Q: An aspartate sits in a loop of this target, with side chains from both antibody chains around it. The target is an anti-sigma factor antagonist from Candidatus Paracaedibacteraceae, and the binder is an Fv. How do they meet?

Target: MNYTCKTVGDAVIIDIKGRLTFADYSQFRELTELFTENKSRECQLNLNDLEFIDSAGLGMLLIARDKMRMQDGEVTLRGAHGQVKKMLDLGHFSSLFRVE

Starting binder: VH: QVQLQQSDAELVKPGASVKISCKASGYTFSLNPMHWAKQKPEQGLEWIGYILPSSDDIKYNEKFKGKATLTADKSSSTAYMQLNSLTSEDSAVYFCKRINSGHWGQGTTLTVSS VL: DIQMTQSPASLSVSVGETVTITCRASENIKERLAWYQQKQGKSPQLLVYAADKLEDGVPSRFSGSGSGTQYSLKINSLQSEDFGSYYCQHSLNDPLTFGGGTRLEIK

Computed backbone of the complex, before any changes:
Amino acid sequence: MNYTCKTVGDAVIIDIKGRLTFADYSQFRELTELFTENKSRECQLNLNDLEFIDSAGLGMLLIARDKMRMQDGEVTLRGAHGQVKKMLDLGHFSSLFRVE
Amino acid sequence: QVQLQQSDAELVKPGASVKISCKASGYTFSLNPMHWAKQKPEQGLEWIGYILPSSDDIKYNEKFKGKATLTADKSSSTAYMQLNSLTSEDSAVYFCKRINSGHWGQGTTLTVSS
Amino acid sequence: DIQMTQSPASLSVSVGETVTITCRASENIKERLAWYQQKQGKSPQLLVYAADKLEDGVPSRFSGSGSGTQYSLKINSLQSEDFGSYYCQHSLNDPLTFGGGTRLEIK
């Protein structure tokens, strides 16, 4: 997994690239610590360049959501396509996240 | 414990430059934006800009473009603000701060005097 | 840029009174607003974030409220340590402008 991170106001915007699997767990946890420390109410995960996600990757997205919900915030998933979109659809992620 | 320790007060001549430092501890410096603000005596606060150390995401208030340059050194967890072409209008207290948290540096007083 | 209009600019009050300070944004800032207190010669300190959430360690006599373009900081039963300056700041987008400040003086 590769990523870039920026902010707009207090919102955190993360572009995720490549693959999101269990091998990326420690790197992904580091990113989610940003939400807590900034007290942000919005995190946007751009999945336009994400090519693959497995069940562990889906679990990581749920961890991000849970961290944001603990501070009354929201995670928005953007730009999923291909295999990633199929995995989100199978997991009914539109009922769990704001999907755009 | 989060701490933001700023460099000491500066007395400088018009036309000079200064570089104010803000050393951070107690949190993940590289993943958290560092913001800067200006406060003139008996006046309000002005937002200068921020830097996100990990990604070179840097934003300036248009009022301070060309006046201020923000940099960061991840290895020392230190943010810097350089102020150029100083005039008496630049005399102020300058703060580093985190957004939406209770953490501000102690302030650095800059006096520009002929 | 979003303009933040803060009122009143100054206020003289007695200990025990209730004070309300307001901040109006030139456009909807979606509750992305913080309130700071600054005592003379000190750095500002966070009181309220996200419009209505009290920072840990801040006395419960402080409260924030509002939505859209209208926000308020209320101080119930003012104490002698509450005098100083108060500022709002929005965090919706860049630039993150401050309100003009309110100086609270105790009679």
């Amino acid at each position: 997994m590769n990523y870039t991170c920026k902010t707009v106001g207090d919102a955190v915007i993360i572009d995720i690239k490549g693959r999101l699997t269990f091998a990326d767990y420690s790197q992904f946890r580091e990113l989610t610590e940003l939400f807590t420390e900034n007290k942000s109410r919005e995190c946007q995960l751009n999945l336009n360049d994400l090519e693959f996600i497995d069940s562990a990757g889906l679990g990581m997205l749920l961890i991000a959501r849970d961290k944001m919900r603990m501070q009354d915030g929201e995670v928005t998933l953007r730009g999923a396509h291909g295999q990633v979109k199929k995995m989100l659809d199978l997991g009914h992620f539109s009922s769990l996240f704001r999907v755009e | 414990q989060v701490q933001l320790q700023q460099s000491d007060a500066e007395l400088v001549k018009p036309g000079a430059s200064v570089k104010i430092s803000c050393k951070a501890s107690g949190y993940t410096f590289s993943l958290n934006p560092m913001h800067w603000a200006k406060q003139k005596p008996e006046q309000g606060l002005e937002w200068i800009g921020y830097i996100l150390p990990s990604s070179d995401d840097i934003k300036y208030n248009e009022k301070f473009k060309g006046k201020a340059t923000l940099t960061a050194d991840k290895s020392s967890s230190t943010a810097y603000m350089q102020l150029n072409s100083l005039t008496s209008e630049d005399s102020a207290v300058y703060f580093c701060k985190r957004i939406n948290s209770g953490h501000w540096g102690q302030g650095t007083t800059l006096t520009v005097s002929s | 840029d979003i303009q933040m209009t803060q009122s009143p600019a100054s206020l003289s009050v007695s200990v025990g009174e209730t004070v309300t300070i307001t901040c109006r944004a030139s456009e909807n800032i979606k509750e992305r607003l913080a309130w700071y207190q600054q005592k003379q010669g000190k750095s500002p300190q966070l009181l309220v974030y996200a419009a209505d959430k009290l920072e840990d360690g801040v006395p419960s006599r402080f409260s924030g409220s509002g939505s859209g373009t209208q926000y308020s900081l209320k101080i119930n039963s003012l104490q002698s340590e509450d005098f100083g300056s108060y500022y709002c700041q929005h965090s919706l987008n860049d630039p993150l402008t401050f309100g003009g400040g309110t100086r609270l003086e105790i009679k």

A: All structures and outcomes here are computed, not measured, and real binding may differ. HC and LC mark the binder's heavy and light chains, numbered sequentially; unmarked residues are the target's. That aspartate, Asp10, hydrogen-bonds to LC Ser91 and HC Asn100 and forms a salt bridge with LC Arg32. CDR-H2 follows the strand from Cys5 to Thr7, while CDR-H1 faces the helix bearing Glu37 and Asn38.

Q: True or false: with HC p.Arg98Trp + LC p.Arg32Tyr, the variant binds less well than the parent sequence, our best so far.

A: True, it is predicted far worse, with no reliable placement. HC Arg98 bonds to the Glu37 backbone, and LC Arg32 pairs with Asp10 and Glu42. Neutral aromatics probably suit these acidic patches poorly.

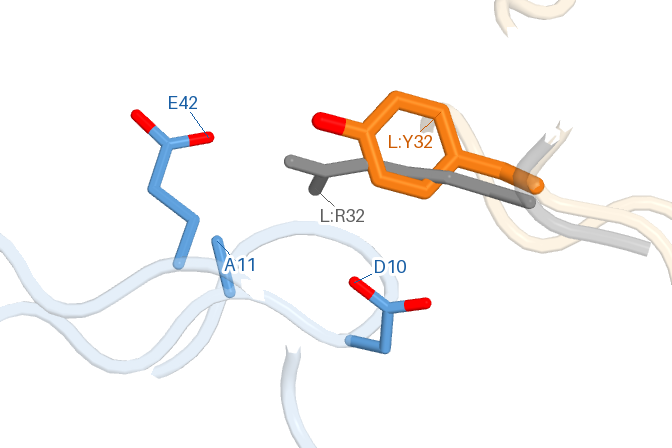
LC p.Arg32Tyr is laid onto the parent's pose, old side chain gray and new orange, with target Asp10, Ala11 and Glu42 in blue. These views use one predicted model apiece and draw its polar contacts as dashes; some don't hold up in repeat predictions, and the text doesn't count them.

Q: How does HC p.Tyr27Gly + LC p.Lys53Arg change affinity?

A: Probably very little, so the parent stays. HC position 27 only grazes Glu37 either way. LC Arg53 keeps the positive charge and the Asp72 salt bridge, while its packing moves from Asp72 to Gln71.

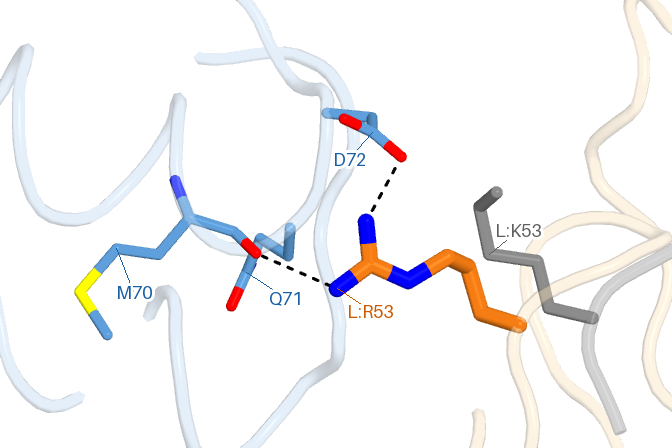
LC p.Lys53Arg is shown with target Met70, Gln71 and Asp72.

Q: Is HC p.Asn32Ser + HC p.Ser54Gln predicted to be the better binder?

A: Yes, predicted better, and it becomes the parent sequence. HC Ser32 gives up the asparagine's Glu37 contacts but still bonds to Asn38, and neighbouring HC Leu31 gains contacts with Leu34 and Asn38. HC Gln54 brushes Tyr3 and Cys5, where serine makes no lasting contact. The smaller HC Ser32 may let its loop settle against the helix, though either change could be responsible.

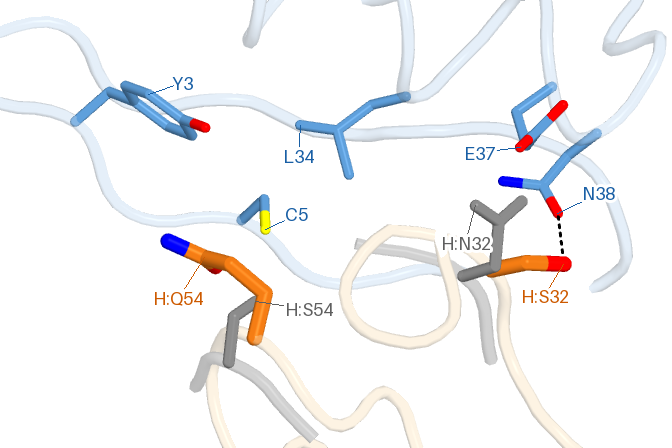
HC p.Asn32Ser + HC p.Ser54Gln is shown with target Tyr3, Cys5, Leu34, Glu37 and Asn38.

Q: Would HC p.Ser32Tyr + HC p.Ser101Val strengthen the grip?

A: No, it is expected to weaken it. The tyrosine trades serine's Asn38 hydrogen bond for packing against Leu34, Glu37 and Asn38, and the valine turns slight contact into packing on Asn38 and Lys39. HC Leu31 and HC Arg98 lose their hydrogen bonds to the helix, suggesting that the added bulk disturbs a polar fit.

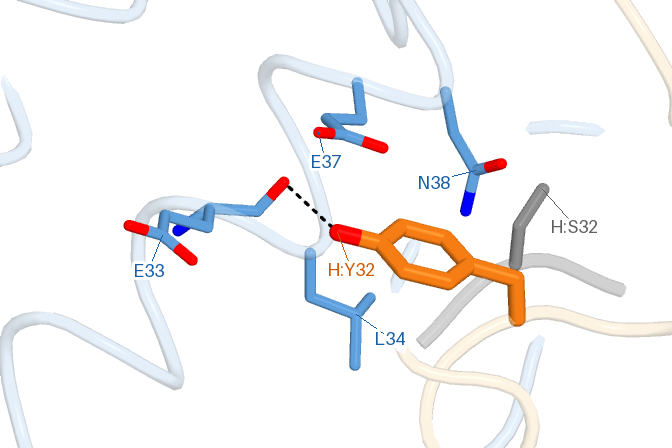
HC p.Ser32Tyr is shown with target Glu33, Leu34, Glu37 and Asn38.

Q: True or false: HC p.Ser32Asn + LC p.Asp94Tyr binds less well than the parent.

A: True, far less well in the prediction. The restored asparagine bonds to Glu37 as well as Asn38, while HC Leu31 loses its Asn38 bond. LC Asp94 only skims Gly9, whereas tyrosine engages Thr7, Val8 and Gly9, and HC Tyr50 loses contacts with Thr7. The two tyrosines may compete, but the contacts hardly explain so large a drop.

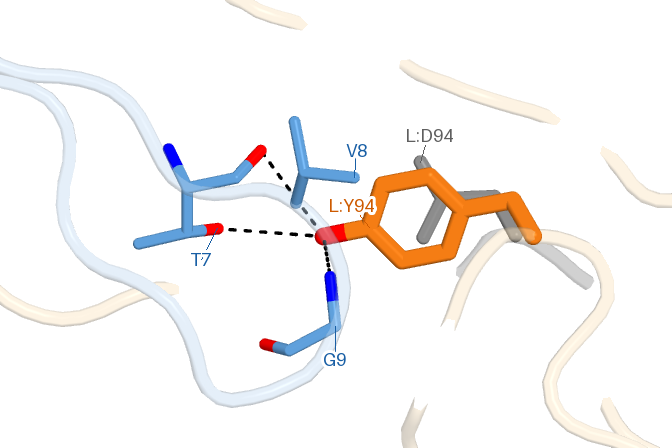
LC p.Asp94Tyr is shown with target Thr7, Val8 and Gly9.

Q: How does HC p.Asp57Ser + LC p.Ser91Asp affect affinity?

A: It probably lowers it sharply, and no dependable complex emerges. In the parent, HC Asp57 meets Lys6 and the Thr7 backbone, while LC Ser91 bonds to Asp10. An aspartate replacing that serine would plausibly repel Asp10.

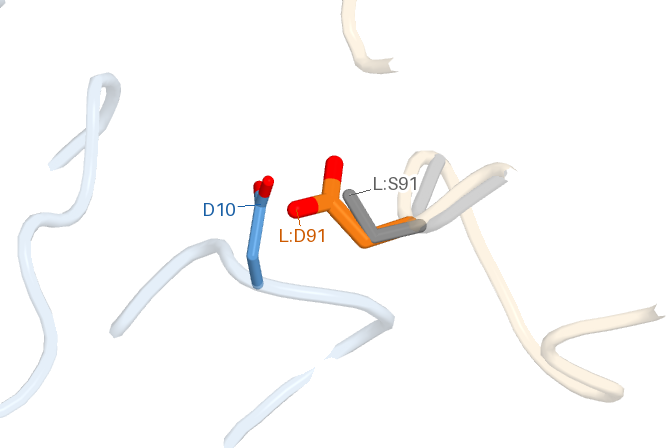
LC p.Ser91Asp is laid onto the parent's pose beside target Asp10.

Q: Is HC p.Ser32Asp + HC p.Leu52Pro predicted to bind better?

A: No, predicted far worse, with its position on the target uncertain. Aspartate replaces a neutral partner of Asn38 with a negative charge near Glu37. Proline removes the leucine resting on Cys5 and may distort CDR-H2.

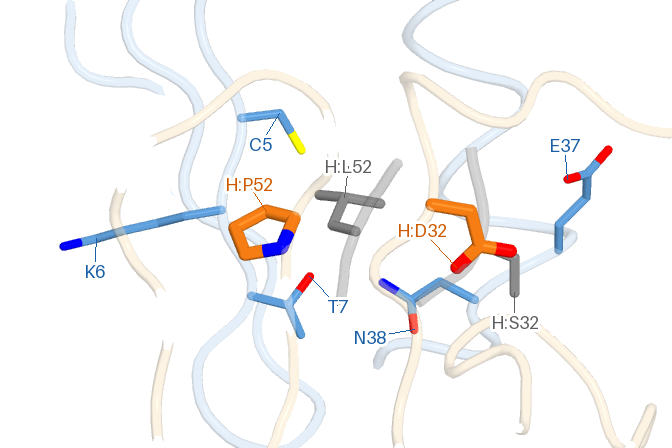
HC p.Ser32Asp + HC p.Leu52Pro is shown with target Cys5, Lys6, Thr7, Glu37 and Asn38.

Q: Would HC p.Ile99Thr + LC p.Ser91Arg tighten the hold?

A: No, the modelled hold is much weaker. Threonine packs against Asn38, which isoleucine hardly reaches. Arginine keeps the backbone bond to Asp10 but loses serine's side-chain bond, and HC Asn100 also lets go of Asp10. Fit may matter more here than complementary charge.

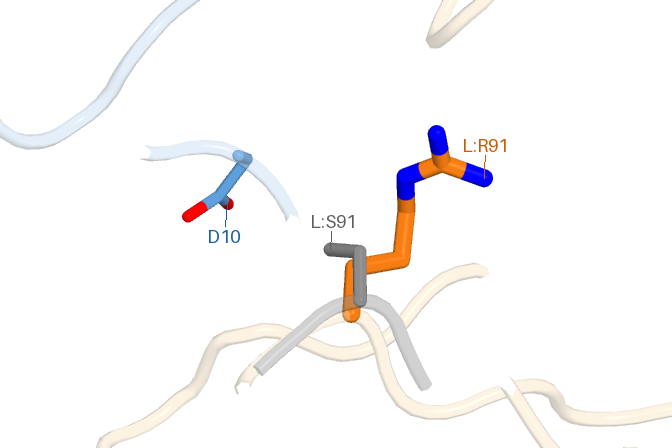
LC p.Ser91Arg is shown with target Asp10.

Q: True or false: HC p.Thr28Lys + LC p.Tyr49Phe falls short of the parent.

A: False; it is predicted to bind about as well, and the parent stays. Lysine turns threonine's glancing contacts into a Glu33 salt bridge and a backbone bond to Glu37, while phenylalanine loses tyrosine's packing on Lys39. Gains and losses may cancel.

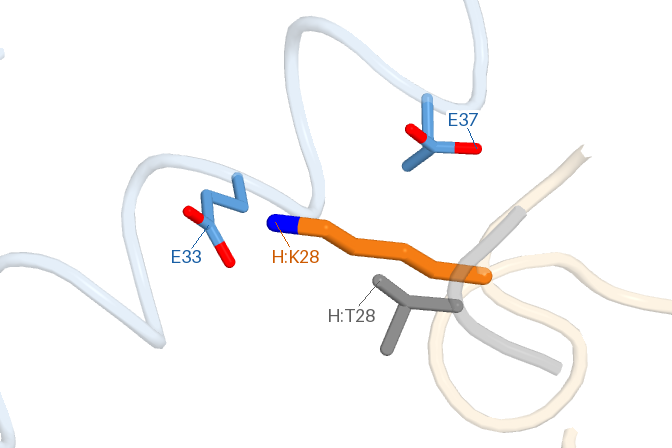
HC p.Thr28Lys is shown with target Glu33 and Glu37.

Q: What does HC p.Leu52Pro + HC p.Ile99Val do to affinity?

A: Probably lowers it. Proline loses leucine's contact with Cys5, and HC Leu31 and HC Ser32 lose their Asn38 bonds. Valine sits against Asp10 and Asn38 more closely than isoleucine, apparently without compensating.

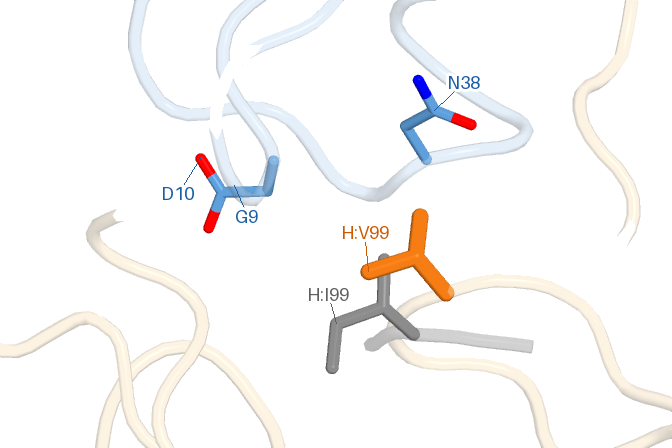
HC p.Ile99Val is shown with target Gly9, Asp10 and Asn38.

Q: Is HC p.Tyr50Ser + LC p.Leu92Ile predicted to be the better binder?

A: No, predicted comparable, so it is not kept. Serine loses all the tyrosine's contacts with Thr7, but HC Lys59 picks up the Thr7 backbone, perhaps standing in. LC position 92 stays at the fringe of Val8 and Gly9.

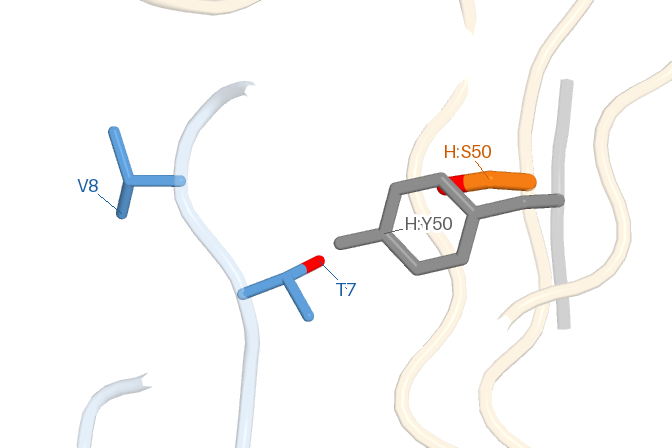
HC p.Tyr50Ser is shown with target Thr7 and Val8.

Q: Would LC p.Glu55Asp + LC p.Ser91Tyr strengthen binding?

A: No, it is expected to weaken it greatly. The shorter acid still pairs with Lys39. Tyrosine lies against Asp10 without serine's hydrogen bonds, and HC Asn100 loses its own bond there, making the bulky ring the likelier cause.

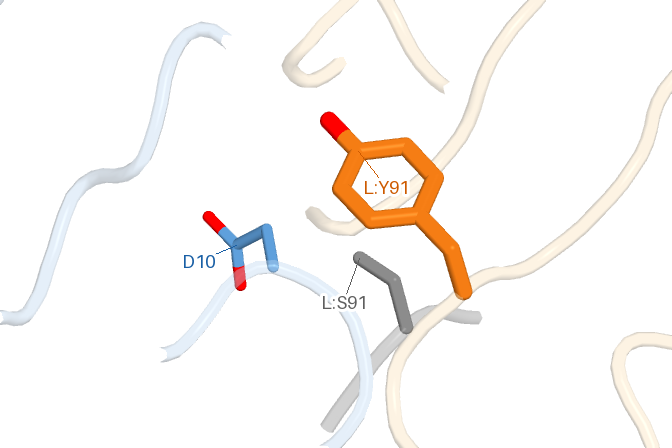
LC p.Ser91Tyr is shown with target Asp10.

Q: True or false: with HC p.Asn100Gly + LC p.Arg32Lys, binding falls below the parent's.

A: True, far below in the prediction. Lysine preserves the salt bridges to Asp10 and Glu42, but glycine drops asparagine's Asp10 bond and makes a backbone bond to Lys39. The binder shifts, and CDR-H1 loses contacts with Leu34 and Asn38. Keeping the charge seems insufficient to hold the arrangement.

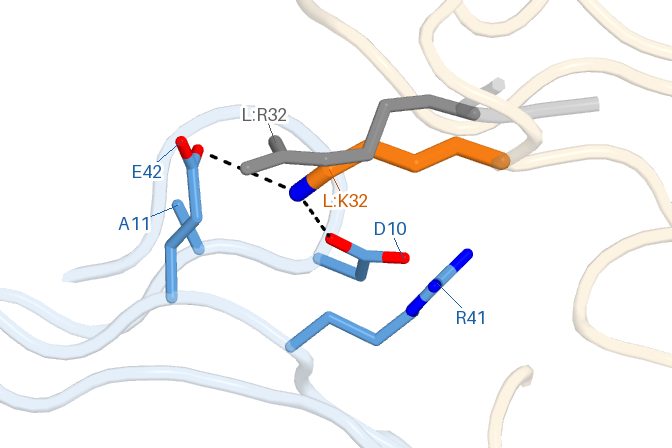
LC p.Arg32Lys is shown with target Asp10, Ala11, Arg41 and Glu42.

Q: How does HC p.Leu52Phe + HC p.Ile99Leu change affinity?

A: Probably raises it, and this becomes the parent sequence. Phenylalanine spans Cys5, Lys6 and Thr7, where leucine covers only Cys5. HC position 99 goes from grazing Asn38 to packing on Asp10, and HC Gln54 engages Tyr3. Broader coverage of the strand may help, though neither change is tested alone.

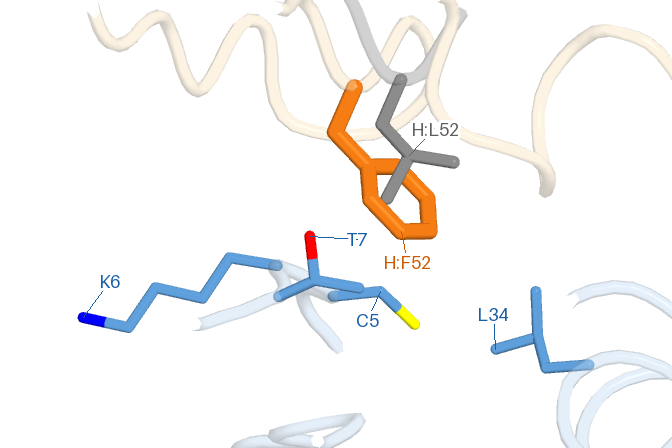
HC p.Leu52Phe is shown with target Cys5, Lys6, Thr7 and Leu34.

Q: Is HC p.Ser32Gly + HC p.Ser55Met predicted to bind better than that parent?

A: No, predicted worse. HC Ser32 now only skims Leu34 and Asn38, so glycine loses little directly, though it may loosen the loop. Methionine exchanges serine's bond to the Cys5 backbone for packing along Tyr3 to Cys5, and HC Gln54 loses its bond to the Tyr3 backbone. This strand seems to prefer hydrogen-bond partners there.

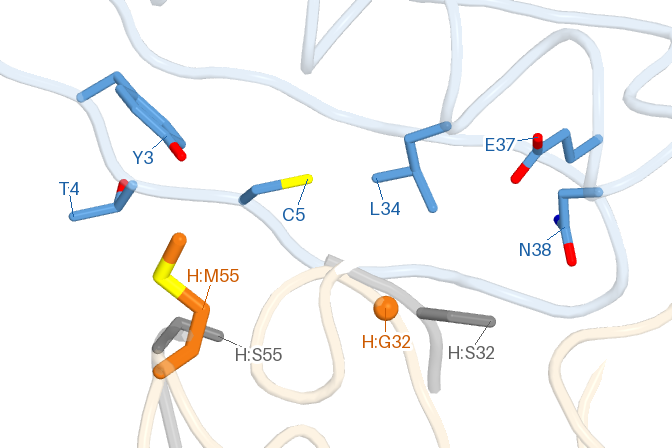
HC p.Ser32Gly + HC p.Ser55Met is shown with target Tyr3, Thr4, Cys5, Leu34, Glu37 and Asn38.

Q: Which design is best overall?

A: The one carrying HC p.Asn32Ser + HC p.Leu52Phe + HC p.Ser54Gln + HC p.Ile99Leu. It is predicted to bind far better than the start, with a confidently modelled interface.

Final binder: VH: QVQLQQSDAELVKPGASVKISCKASGYTFSLSPMHWAKQKPEQGLEWIGYIFPQSDDIKYNEKFKGKATLTADKSSSTAYMQLNSLTSEDSAVYFCKRLNSGHWGQGTTLTVSS VL: DIQMTQSPASLSVSVGETVTITCRASENIKERLAWYQQKQGKSPQLLVYAADKLEDGVPSRFSGSGSGTQYSLKINSLQSEDFGSYYCQHSLNDPLTFGGGTRLEIK

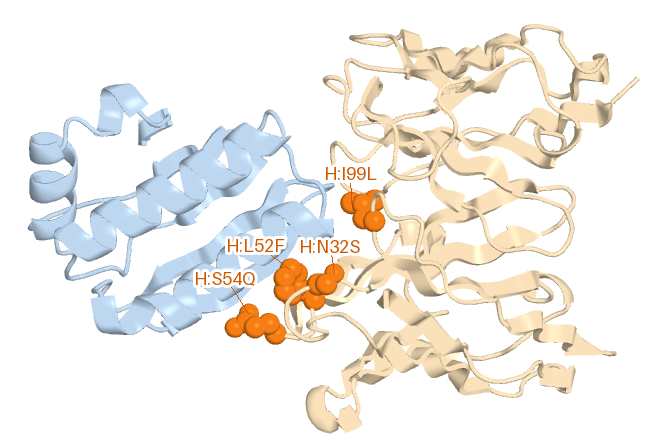
The final complex shows the target in pale blue and the binder in pale orange, with changed side chains as orange spheres.

Q: What does this target want from a binder?

A: The predictions favor a snug polar setting for Asp10: small, hydrogen-bonding LC Ser91, positive LC Arg32 that also reaches Glu42, and HC Leu99 packed alongside. Along Tyr3 to Thr7, they favor aromatic HC Phe52, with polar HC Gln54 and HC Ser55 bonding to the target's backbone. At the helix, hydrophobic HC Leu31 sits beside small HC Ser32. Opposite charges complete the interface: HC Arg98 with Glu37, LC Glu55 with Lys39, and lysine or arginine at LC position 53 with Asp72.

Because the changes come in pairs, single-position lessons remain inferences. HC Tyr50 appears replaceable, but the predictions disfavor variants with bulk or charge at LC position 91, proline at HC position 52, replacements for HC Ser32 or HC Ser55, or loss of the side chains that bond to Asp10.